# Reading a nanobody interface on an archaeal HesA/MoeB/ThiF family protein

The target is a HesA/MoeB/ThiF family protein from Archaea, and the binder is a nanobody.

Target sequence: MDLSVSEKERYDRQMRISGWGEEGQKKLKQSKVVVMGMGGLGCPASIYLAAAGVGNLVLVDKESSELSNLNRQILHWQKDLGRPKVLSAKEKIEELNSEIKVEAIKTEINEKNIEELVSGATVILDAMDNFRVRFLINRVCVEKTIPFVHAGIYGFQGQMTTIFPGKGPCLRCIFPQTPPETERFPVAGVTPGILGVLQATEVIKLIVGLGEPLIGKILFFDGEDMTFITCEVPRNPDCIICKKV

Starting nanobody: QVQLVESGGGVVQTGDSLMLSCTVSGHISDYSISGWFRQTPRKQREFVAAITWDGTLKIYGNSVKGRFTVSRDNAKNMVYLRMNSLKPEDTAVYFCAVLDDGNLGRLFGRRYDYWGQGTQVTVSS

In silico complex, binder last:
């Protein structure tokens, strides 16, 4: 699938990066990325994946936008209050880049639909805010050998890692026990803005084949100190998910 | 009431090793995270190390990575910091801390729920 003249112009600056080129851009054009969650992480991640030319974006979220979202969910504006988040986001993404395909799916992610939702995906972007769905994504992606980029945030802090089945630990290796859920946790809007863009960076690196993805590593961010720490994490030999594969 | 008490501080020479201990008393959750921080006068507390309750994840600050090791003994309610190849810049008051909600996003931050009183480590040239 060749790049058009307009696509070469749109993506010129990134294609100049050594190791990206037209070949890297064609990989992005042919790719399918499923963004699970269209909140504080999903909004900045999806808009930058669209700007980069990810050819097929699938946006998944069960909710409609609320006033309390507007400190961080930057694709949902005052006029979008009460609208499905996925439709609100799809419209802005299509206005930004008309050369990609965007699919909006308003649904609750669960065991009945997760396999269909990830079907044919090149990479999953885990922008969820609850552990139950995060571990469901982990199990299905490991079973189907689909890489995904995980992130979580709290206040001014966050962490992220890239799960590449067969090459490193899965999310269950890192978290043998599921942490308790917290509703309405504190969050400065800039925190998911930063982490969501970093998730998009990982997705692009995976698809283009550049740099060093966070496989077997967790990146921790503290916005109060402007500190990043990377920690290496081995596979857990007793992992109930990875042990079976 | 949760209390943390550090011990093992002292005066050592450059290149020496030292082990700090932290005794944790009171009720804390099975998913708590224990951390070590340090502070010199007029500076903010610096993250040193953290360990999850089950010991599967250990995180180190960039200035101590490769030299320090964090560990825990849940049967004794103890958390340890083994400090090798000590340098004068490691001189500080070292604090034990506990994060009692299991939130990995807070793992290396300065806003842990419980703090000890600190123990002085001084590394001479």
């Amino acid at each position: 699938m060749d790049l058009s003249v307009s696509e070469k112009e749109r993506y010129d600056r990134q294609m100049r990066i050594s190791g990206w080129g037209e070949e890297g851009q064609k990989k992005l054009k042919q790719s399918k990325v499923v963004v699970m969650g269209m909140g504080g992480l999903g909004c900045p991640a999806s808009i930058y994946l669209a700007a980069a030319g990810v050819g097929n974006l699938v946006l998944v979220d069960k909710e409609s936008s609320e006033l309390s979202n507007l400190n961080r969910q930057i694709l949902h504006w005052q006029k979008d209050l009460g609208r499905p988040k996925v439709l609100s986001a799809k419209e802005k993404i299509e206005e930004l880049n008309s050369e990609i395909k965007v699919e909006a799916i308003k649904t609750e992610i669960n065991e009945k639909n997760i396999e269909e939702l990830v079907s044919g995906a090149t990479v999953i972007l885990d922008a969820m805010d609850n552990f139950r769905v995060r571990f469901l994504i982990n199990r299905v992606c490991v079973e189907k050998t689909i890489p995904f980029v995980h992130a979580g945030i709290y206040g001014f802090q966050g962490q992220m890692t890239t799960i590449f089945p067969g090459k490193g630990p899965c999310l269950r290796c890192i978290f043998p026990q599921t942490p308790p859920e917290t509703e309405r946790f504190p969050v400065a809007g800039v925190t998911p803005g930063i982490l969501g863009v970093l998730q998009a960076t990982e997705v692009i690196k995976l698809i283009v084949g550049l740099g060093e993805p966070l496989i077997g590593k967790i990146l921790f961010f503290d916005g109060e100190d402007m500190t990043f720490i990377t920690c290496e994490v081995p596979r857990n030999p007793d992992c109930i998910i990875c042990k079976k594969v | 009431q949760v209390q943390l008490v550090e011990s093992g501080g002292g005066v050592v020479q450059t290149g020496d090793s030292l082990m700090l201990s932290c005794t944790v008393s009171g009720h804390i959750s099975d998913y708590s995270i224990s951390g070590w921080f340090r502070q010199t006068p007029r500076k903010q507390r610096e993250f040193v190390a953290a360990i999850t309750w089950d010991g599967t994840l250990k995180i180190y600050g960039n200035s101590v990575k490769g030299r320090f090791t964090v560990s825990r003994d849940n049967a004794k309610n103890m958390v340890y910091l083994r400090m090798n190849s000590l340098k004068p810049e490691d001189t500080a008051v070292y604090f034990c801390a506990v994060l009692d909600d299991g939130n990995l996003g807070r793992l290396f931050g300065r806003r842990y729920d419980y703090w000890g009183q600190g123990t002085q480590v001084t590394v001479s040239s």

Every structure and every outcome below was computed; none was measured at the bench. Residues are numbered sequentially along each chain.

## CDR2 and the hydrophobic strands

The first trial took the starting design as the reference and made the change Ile59Ser. Ile59 sits in CDR2 of the binder, where it packed against Phe220 and Cys231 on the target's strands.

Here is the predicted call for Ile59Ser: binding is down, and by a lot. The reference stayed as it was. The model gave no trustworthy placement for the variant, so there are no new contacts to read. A likely reason is polarity: serine is small and polar, and offers little to a greasy patch that isoleucine had been covering.

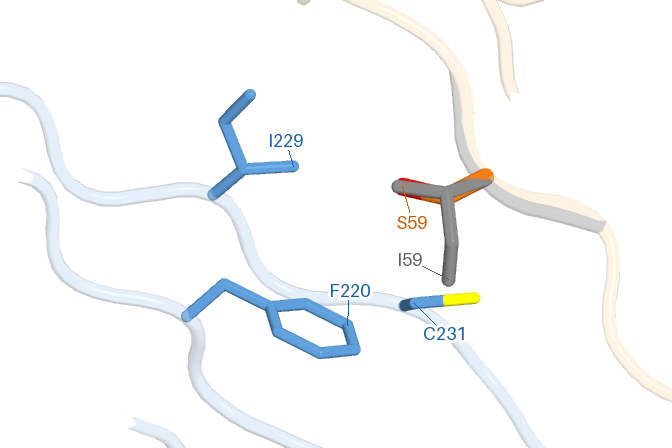
Close-up of Ile59Ser, with the old binder side chain in gray, the new one in orange, and target residues Phe220, Ile229 and Cys231 in blue. These views use one predicted model apiece and draw its polar contacts as dashes; the text follows the consensus of the predictions, so the two can differ.

The next trial combined three changes, Leu57Pro/Gly109Ser/Arg110Ser. Leu57, also in CDR2, packed on the target's Ile218 and Val233. Gly109, in CDR3, made only slight contact with Gln157. Arg110, its neighbor in CDR3, formed a salt bridge with the target's Glu224 and Asp225.

If the binder undergoes Leu57Pro/Gly109Ser/Arg110Ser, its complex with the target is predicted to form far less readily. The reference was unchanged. Again the modelled pose was too uncertain to interpret. The set removed both a hydrophobic side chain and a positive charge that faced acidic residues, which may be why it did so badly, but this trial can't say how much each change contributed.

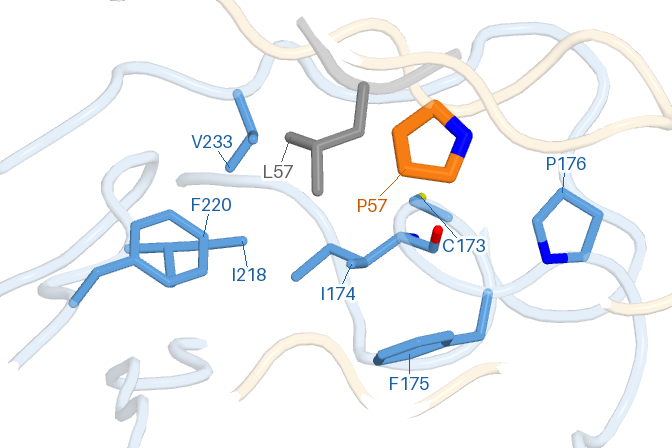
Close-up of the Leu57Pro change, with target residues Cys173, Ile174, Phe175, Pro176, Ile218, Phe220 and Val233 drawn.

## From the middle of CDR3 to the proline loop

Phe108Val came next. Phe108 is in CDR3, and in the reference its ring lay against four target residues: Phe220, Phe221, Asp222 and Ile229.

Modelled in complex with the target, the Phe108Val variant is seemingly a stronger binder. It became the new reference, so later trials carry Val108. The valine kept its packing on Phe220 and Ile229 but no longer packed on Phe221 or Asp222. Elsewhere, the binder's Thr56 picked up packing on Pro176. Counting contacts wouldn't have predicted this gain. One possible reading is that a smaller hydrophobic side chain is less crowded here than a bulky ring.

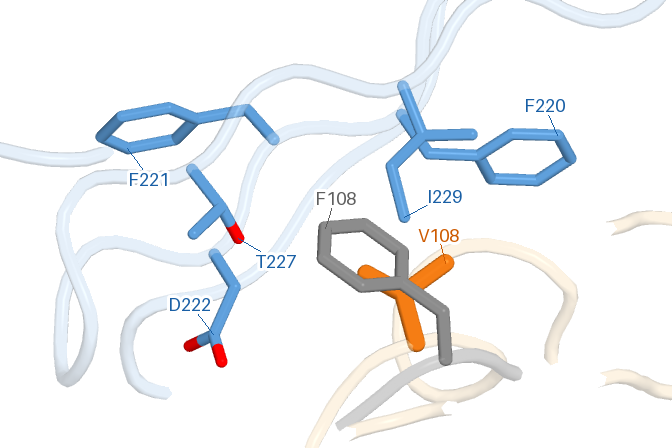
Close-up of Phe108Val, with target residues Phe220, Phe221, Asp222, Thr227 and Ile229 drawn.

The following trial turned to CDR1 with Tyr31Asp. Tyr31 packed on Pro180, in a proline-rich loop of the target.

The Tyr31Asp variant is predicted to bind the target worse, so the reference kept its tyrosine. Asp31 had only marginal contact with Pro180. Arg110 gained packing on the target's Asp225, while the binder's Asn62 lost the hydrogen bond its side chain had made to the backbone of Phe228. The probable problem is that a short, charged side chain is a poor match for a nonpolar proline.

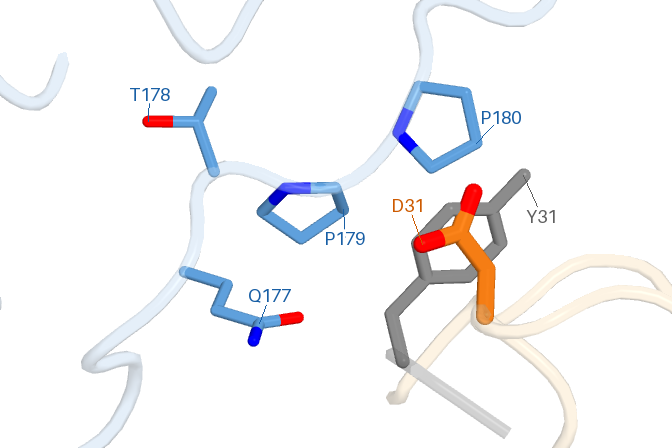
Close-up of Tyr31Asp, with target residues Gln177, Thr178, Pro179 and Pro180 drawn.

Then came Arg110Pro, a change at the CDR3 arginine on its own. In the reference, Arg110 held its salt bridge with Glu224 and Asp225 of the target.

If I had to sum up the prediction for Arg110Pro in a word, it'd be "worse". The arginine stayed in the reference. Pro110 made only passing contact with Gln157, Asp222 and Glu224, and the binder's Leu57 lost its packing on Ile218. The simplest inference is electrostatic: proline has no positive charge to set against this acidic corner.

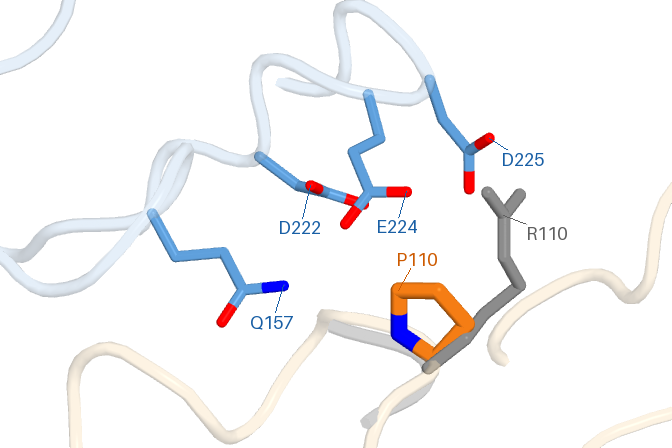
Close-up of Arg110Pro, with target residues Gln157, Asp222, Glu224 and Asp225 drawn.

## CDR3 along the Gly152 to Gln159 stretch

Gly105Ala was a minimal change, adding a single methyl group in CDR3. Gly105 had used its backbone to hydrogen bond with the target's Gln159.

Here is the computed call for Gly105Ala: binding is up. This variant became the reference, now carrying Ala105 along with Val108. Ala105 packed on Ile153 and Gly158, and the hydrogen bond to Gln159 no longer appeared. A plausible reason is that the added methyl gave the loop a small nonpolar contact that glycine couldn't supply.

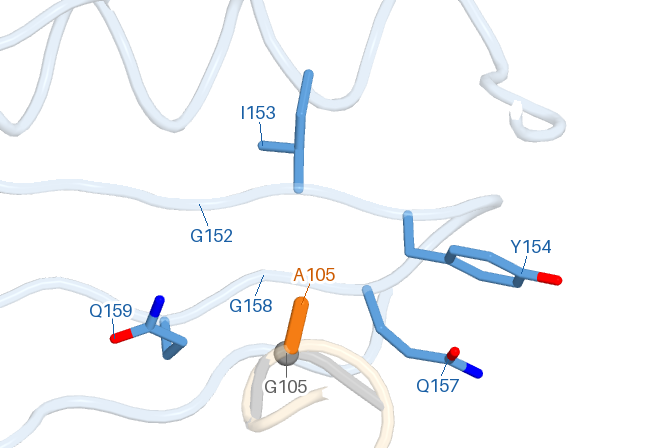
Close-up of Gly105Ala, with target residues Gly152, Ile153, Tyr154, Gln157, Gly158 and Gln159 drawn.

The next position along was tested with Arg106Met. Arg106 packed on the target's Tyr154.

If the binder undergoes Arg106Met, its complex with the target is expected to form less readily. The reference kept Arg106. Met106 still packed on Tyr154 and even added Gln157, though the hydrogen bond from Asn62 to the backbone of Phe228 disappeared. The local contacts don't account for the drop. It may be that arginine's positive charge is useful beside the aromatic ring of Tyr154, and methionine can't replace it.

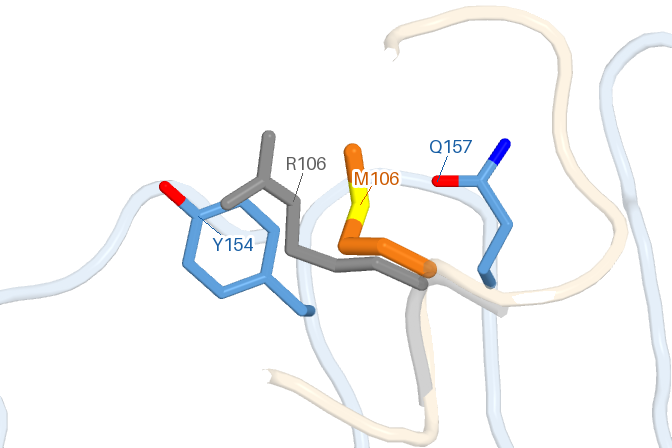
Close-up of Arg106Met, with target residues Tyr154 and Gln157 drawn.

## CDR1 and the acidic corner

Tyr31Ile revisited the CDR1 position that packs on Pro180, this time with a hydrophobic replacement.

Modelled in complex with the target, the Tyr31Ile variant is seemingly no different as a binder. It was not carried forward, so Tyr31 remained. Ile31 packed on both Gln177 and Pro180. That fits the flat result: one largely nonpolar side chain stood in for another against the same loop.

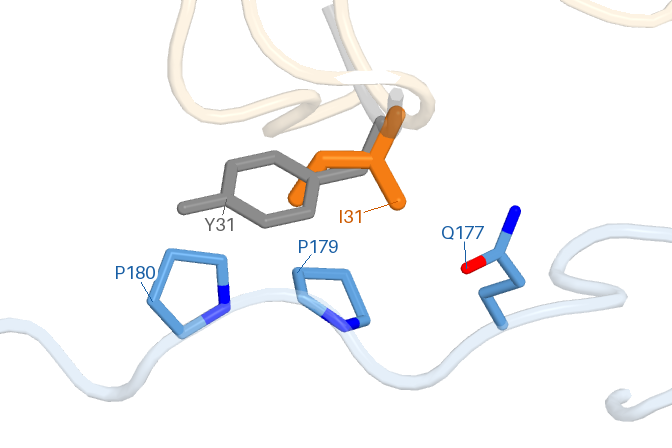
Close-up of Tyr31Ile, with target residues Gln177, Pro179 and Pro180 drawn.

Arg110Gln then tested whether a polar but uncharged side chain could do the job of Arg110, which was still in its salt bridge with Glu224 and Asp225.

The Arg110Gln variant is predicted to bind the target worse, and the reference did not move. Gln110 made only weak contact with Asp222 and Asp225, although the binder's Tyr31 gained packing on Pro179. The likely reason is the missing charge: glutamine is polar, but it can't form a salt bridge with acidic residues.

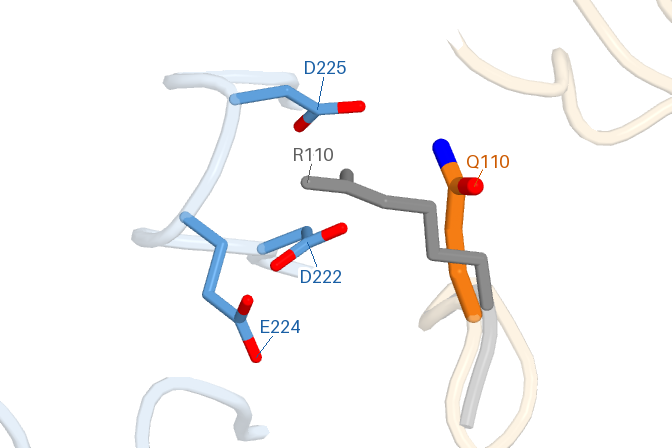
Close-up of Arg110Gln, with target residues Asp222, Glu224 and Asp225 drawn.

Asp30Glu lengthened an acidic side chain in CDR1. Asp30 had only a slight contact with the target's Gln177.

If I had to sum up the prediction for Asp30Glu in a word, it'd be "neutral". The reference kept Asp30. Glu30 had no lasting contact with the target, and the neighboring Tyr31 gained packing on Pro179. Little was at stake, probably because the charge was unchanged and the original contact was already weak.

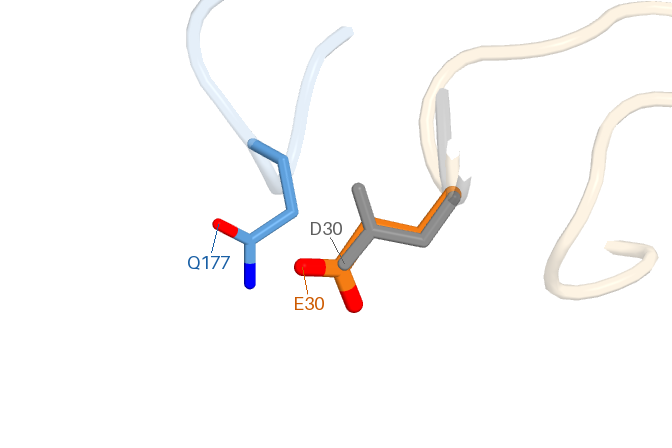
Close-up of Asp30Glu, with target residue Gln177 drawn.

## Several positions at once

The next trial changed three CDR3 residues together: Leu104Arg/Arg106Ile/Arg110Phe. Leu104 packed on Gln159 and Phe175 of the target, Arg106 packed on Tyr154, and Arg110 bridged to Glu224 and Asp225.

Here is the computed call for Leu104Arg/Arg106Ile/Arg110Phe: binding is sharply down. The reference stayed put. The whole pose shifted. Arg104 now packed on Tyr154, while Ile106 packed on Phe131, Gln159 and Phe175 and made a backbone hydrogen bond to Gln159. Phe110 packed on Phe220, Asp222 and Ile229. Losses included Leu57 on Val233, Ala105 on Ile153, and the Asn62 hydrogen bond to the backbone of Phe228. The missing charge at position 110 probably hurt, in line with the single changes there, but the three effects can't be separated.

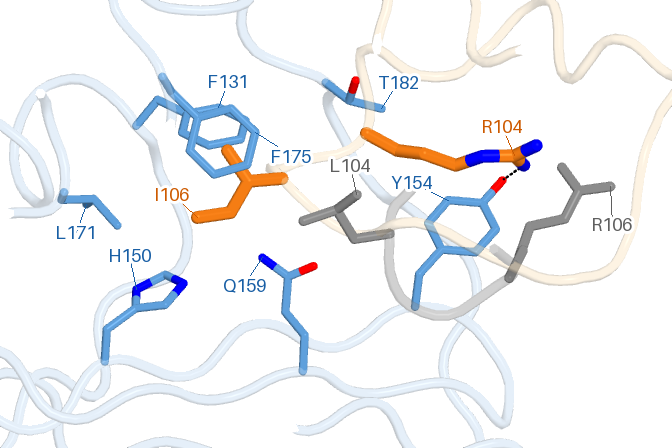
Close-up of the Leu104Arg and Arg106Ile changes, with the old binder laid onto the new pose and target residues Phe131, His150, Tyr154, Gln159, Leu171, Phe175 and Thr182 drawn.

Another triple followed, Tyr31Ser/Gly102Gln/Arg106Phe. Tyr31 packed on Pro180, Gly102 in CDR3 just reached Pro179, and Arg106 packed on Tyr154.

If the binder undergoes Tyr31Ser/Gly102Gln/Arg106Phe, its complex with the target is predicted to form far less readily. Nothing was carried forward. Ser31 kept only a faint contact with Gln177, Gln102 packed on Pro179, and Phe106 still packed on Tyr154. Three contacts vanished elsewhere: Leu57 with Ile218, Leu104 with Gln159, and Ala105 with Ile153. Serine's small size may have weakened the CDR1 contact, but the share owed to each change is unknown.

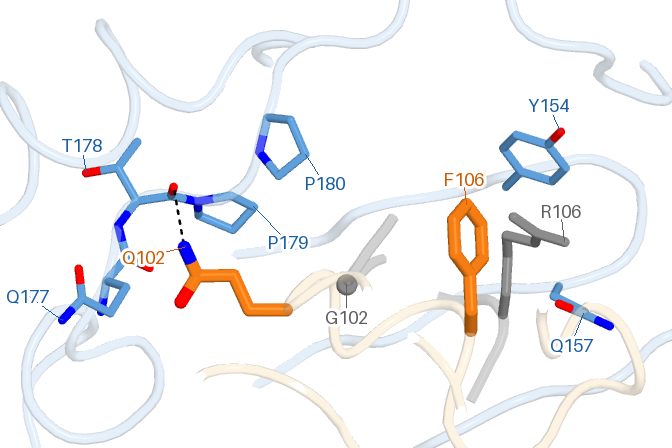
Close-up of the Gly102Gln and Arg106Phe changes, with target residues Tyr154, Gln157, Gln177, Thr178, Pro179 and Pro180 drawn.

A third triple was Tyr31Ile/Val108Leu/Arg111Glu. Tyr31 packed on Pro180, Val108 packed on Phe220 and Ile229, and Arg111 in CDR3 formed a salt bridge with Glu224.

Modelled in complex with the target, the Tyr31Ile/Val108Leu/Arg111Glu variant is seemingly a stronger binder. All three changes entered the reference. Ile31 packed on Gln177, while Asp101 of the binder took up packing on Pro180. Leu108 packed on Phe220, Phe221, Asp222 and Ile229. Leu104 added Phe220, and Ala105 exchanged Gly158 for Gly152. Glu111 had no lasting contact, so a salt bridge was given up without an overall loss. Leucine's larger nonpolar surface may have helped, but no variant isolated it.

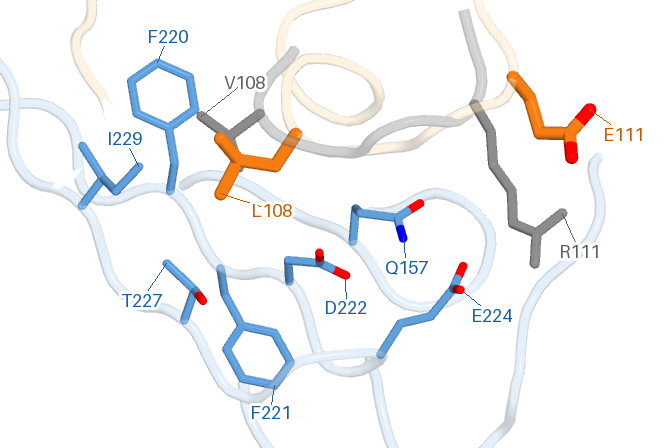
Close-up of the Val108Leu and Arg111Glu changes, with target residues Gln157, Phe220, Phe221, Asp222, Glu224, Thr227 and Ile229 drawn.

## Positions 106 and 108 again

Leu108Trp put the largest natural side chain at position 108, where Leu108 was packing on Phe220, Phe221, Asp222 and Ile229.

The Leu108Trp variant is predicted to bind the target much worse. Leu108 stayed in the reference. Trp108 packed on Gln157, Phe220, Asp222, Thr227 and Ile229, a broad set that no longer included Phe221. Since contact was plentiful, the likelier trouble is bulk.

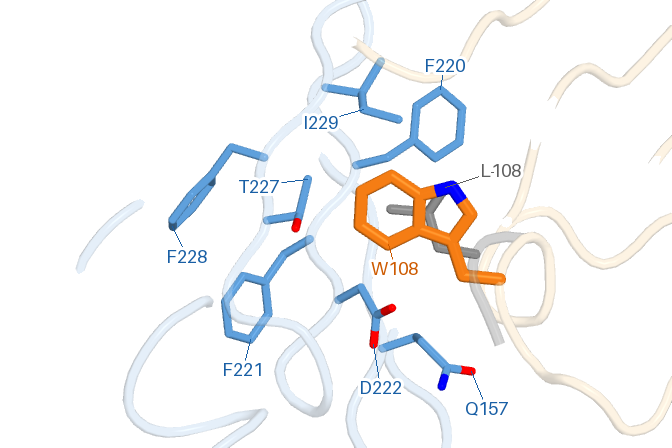
Close-up of Leu108Trp, with target residues Gln157, Phe220, Phe221, Asp222, Thr227, Phe228 and Ile229 drawn.

Arg106Ser cut the arginine that packed on Tyr154 down to a short, neutral side chain.

If I had to sum up the prediction for Arg106Ser in a word, it'd be "worse", and by a wide margin. The reference still carried Arg106. Ser106 kept some packing on Tyr154, and Glu111 packed there too. Ala105 gained a backbone-to-backbone hydrogen bond with Gly158, but Arg110 lost its salt bridge with Asp222. Serine lacks both the size and the charge of arginine, which probably explains at least part of the fall.

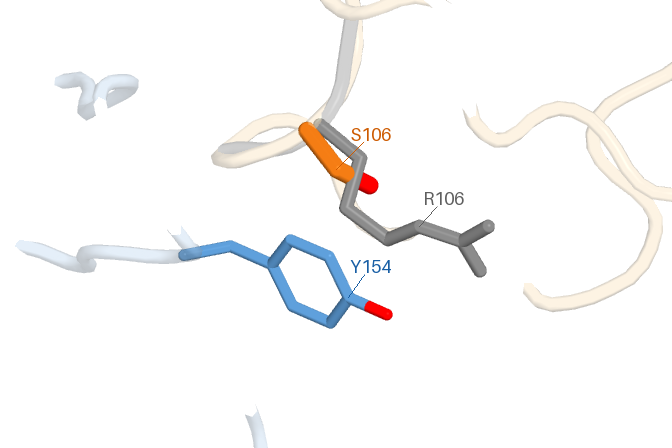
Close-up of Arg106Ser, with target residue Tyr154 drawn.

Leu108His returned to position 108 with a smaller ring than tryptophan's, again replacing the leucine on Phe220, Phe221, Asp222 and Ile229.

Here is the predicted call for Leu108His: binding is down. The reference was kept. His108 packed on Gln157, Phe220, Asp222 and Ile229, without Phe221, and Gly109 gained a backbone hydrogen bond to Gln157. Histidine's polarity probably suits this mostly hydrophobic patch less well than leucine does.

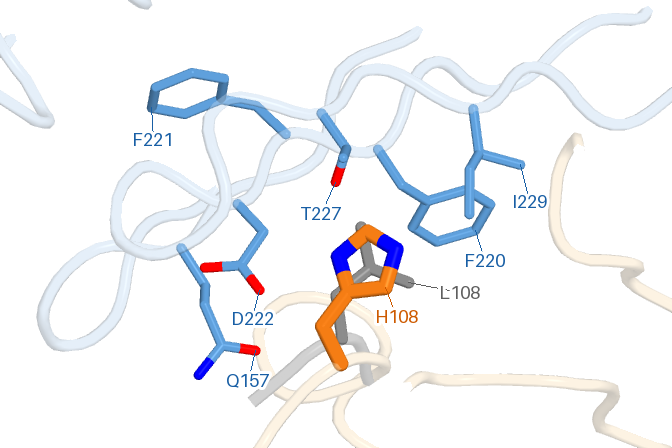
Close-up of Leu108His, with target residues Gln157, Phe220, Phe221, Asp222, Thr227 and Ile229 drawn.

## What this target wants from a binder

The best design overall was the last reference. It differs from the start by Tyr31Ile/Gly105Ala/Phe108Leu/Arg111Glu, and is predicted to bind far better than the starting nanobody.

Final design: QVQLVESGGGVVQTGDSLMLSCTVSGHISDISISGWFRQTPRKQREFVAAITWDGTLKIYGNSVKGRFTVSRDNAKNMVYLRMNSLKPEDTAVYFCAVLDDGNLARLLGREYDYWGQGTQVTVSS

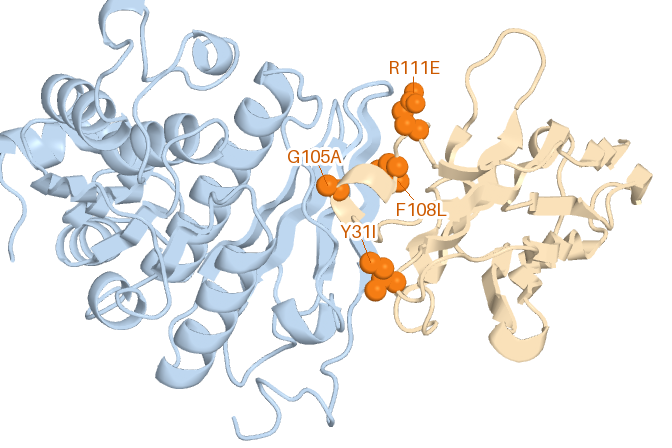
The whole final complex, with the target in pale blue, the binder in pale orange, and the side chains that differ from the start shown as orange spheres.

The predictions favor a hydrophobic center. Position 108 wants a mid-sized aliphatic side chain over Phe220 and Ile229: valine beat phenylalanine, leucine arrived in a set that improved on valine, and tryptophan and histidine both lost ground. Position 59 should stay greasy, judging by the one serine tested. Leu57 and Leu104 look worth keeping as well, though they were only changed alongside other residues.

Around that center, the predictions favor arginine at 110, facing Asp222, Glu224 and Asp225. Every replacement tried there fared worse, alone or in combination. Arginine at 106, beside Tyr154, has a similar record, even though its replacements kept touching the target. Position 111 seems less demanding, since its arginine was lost within an improving set.

At the edges, alanine at 105 is favored over glycine. Position 31 accepts tyrosine or isoleucine near Gln177 and Pro180, but aspartate is best avoided there, and serine is doubtful. Position 30 tolerated either acid.

The broader lesson is that more contacts did not reliably mean a better prediction. Size, charge and polarity suited to each patch were the better guide.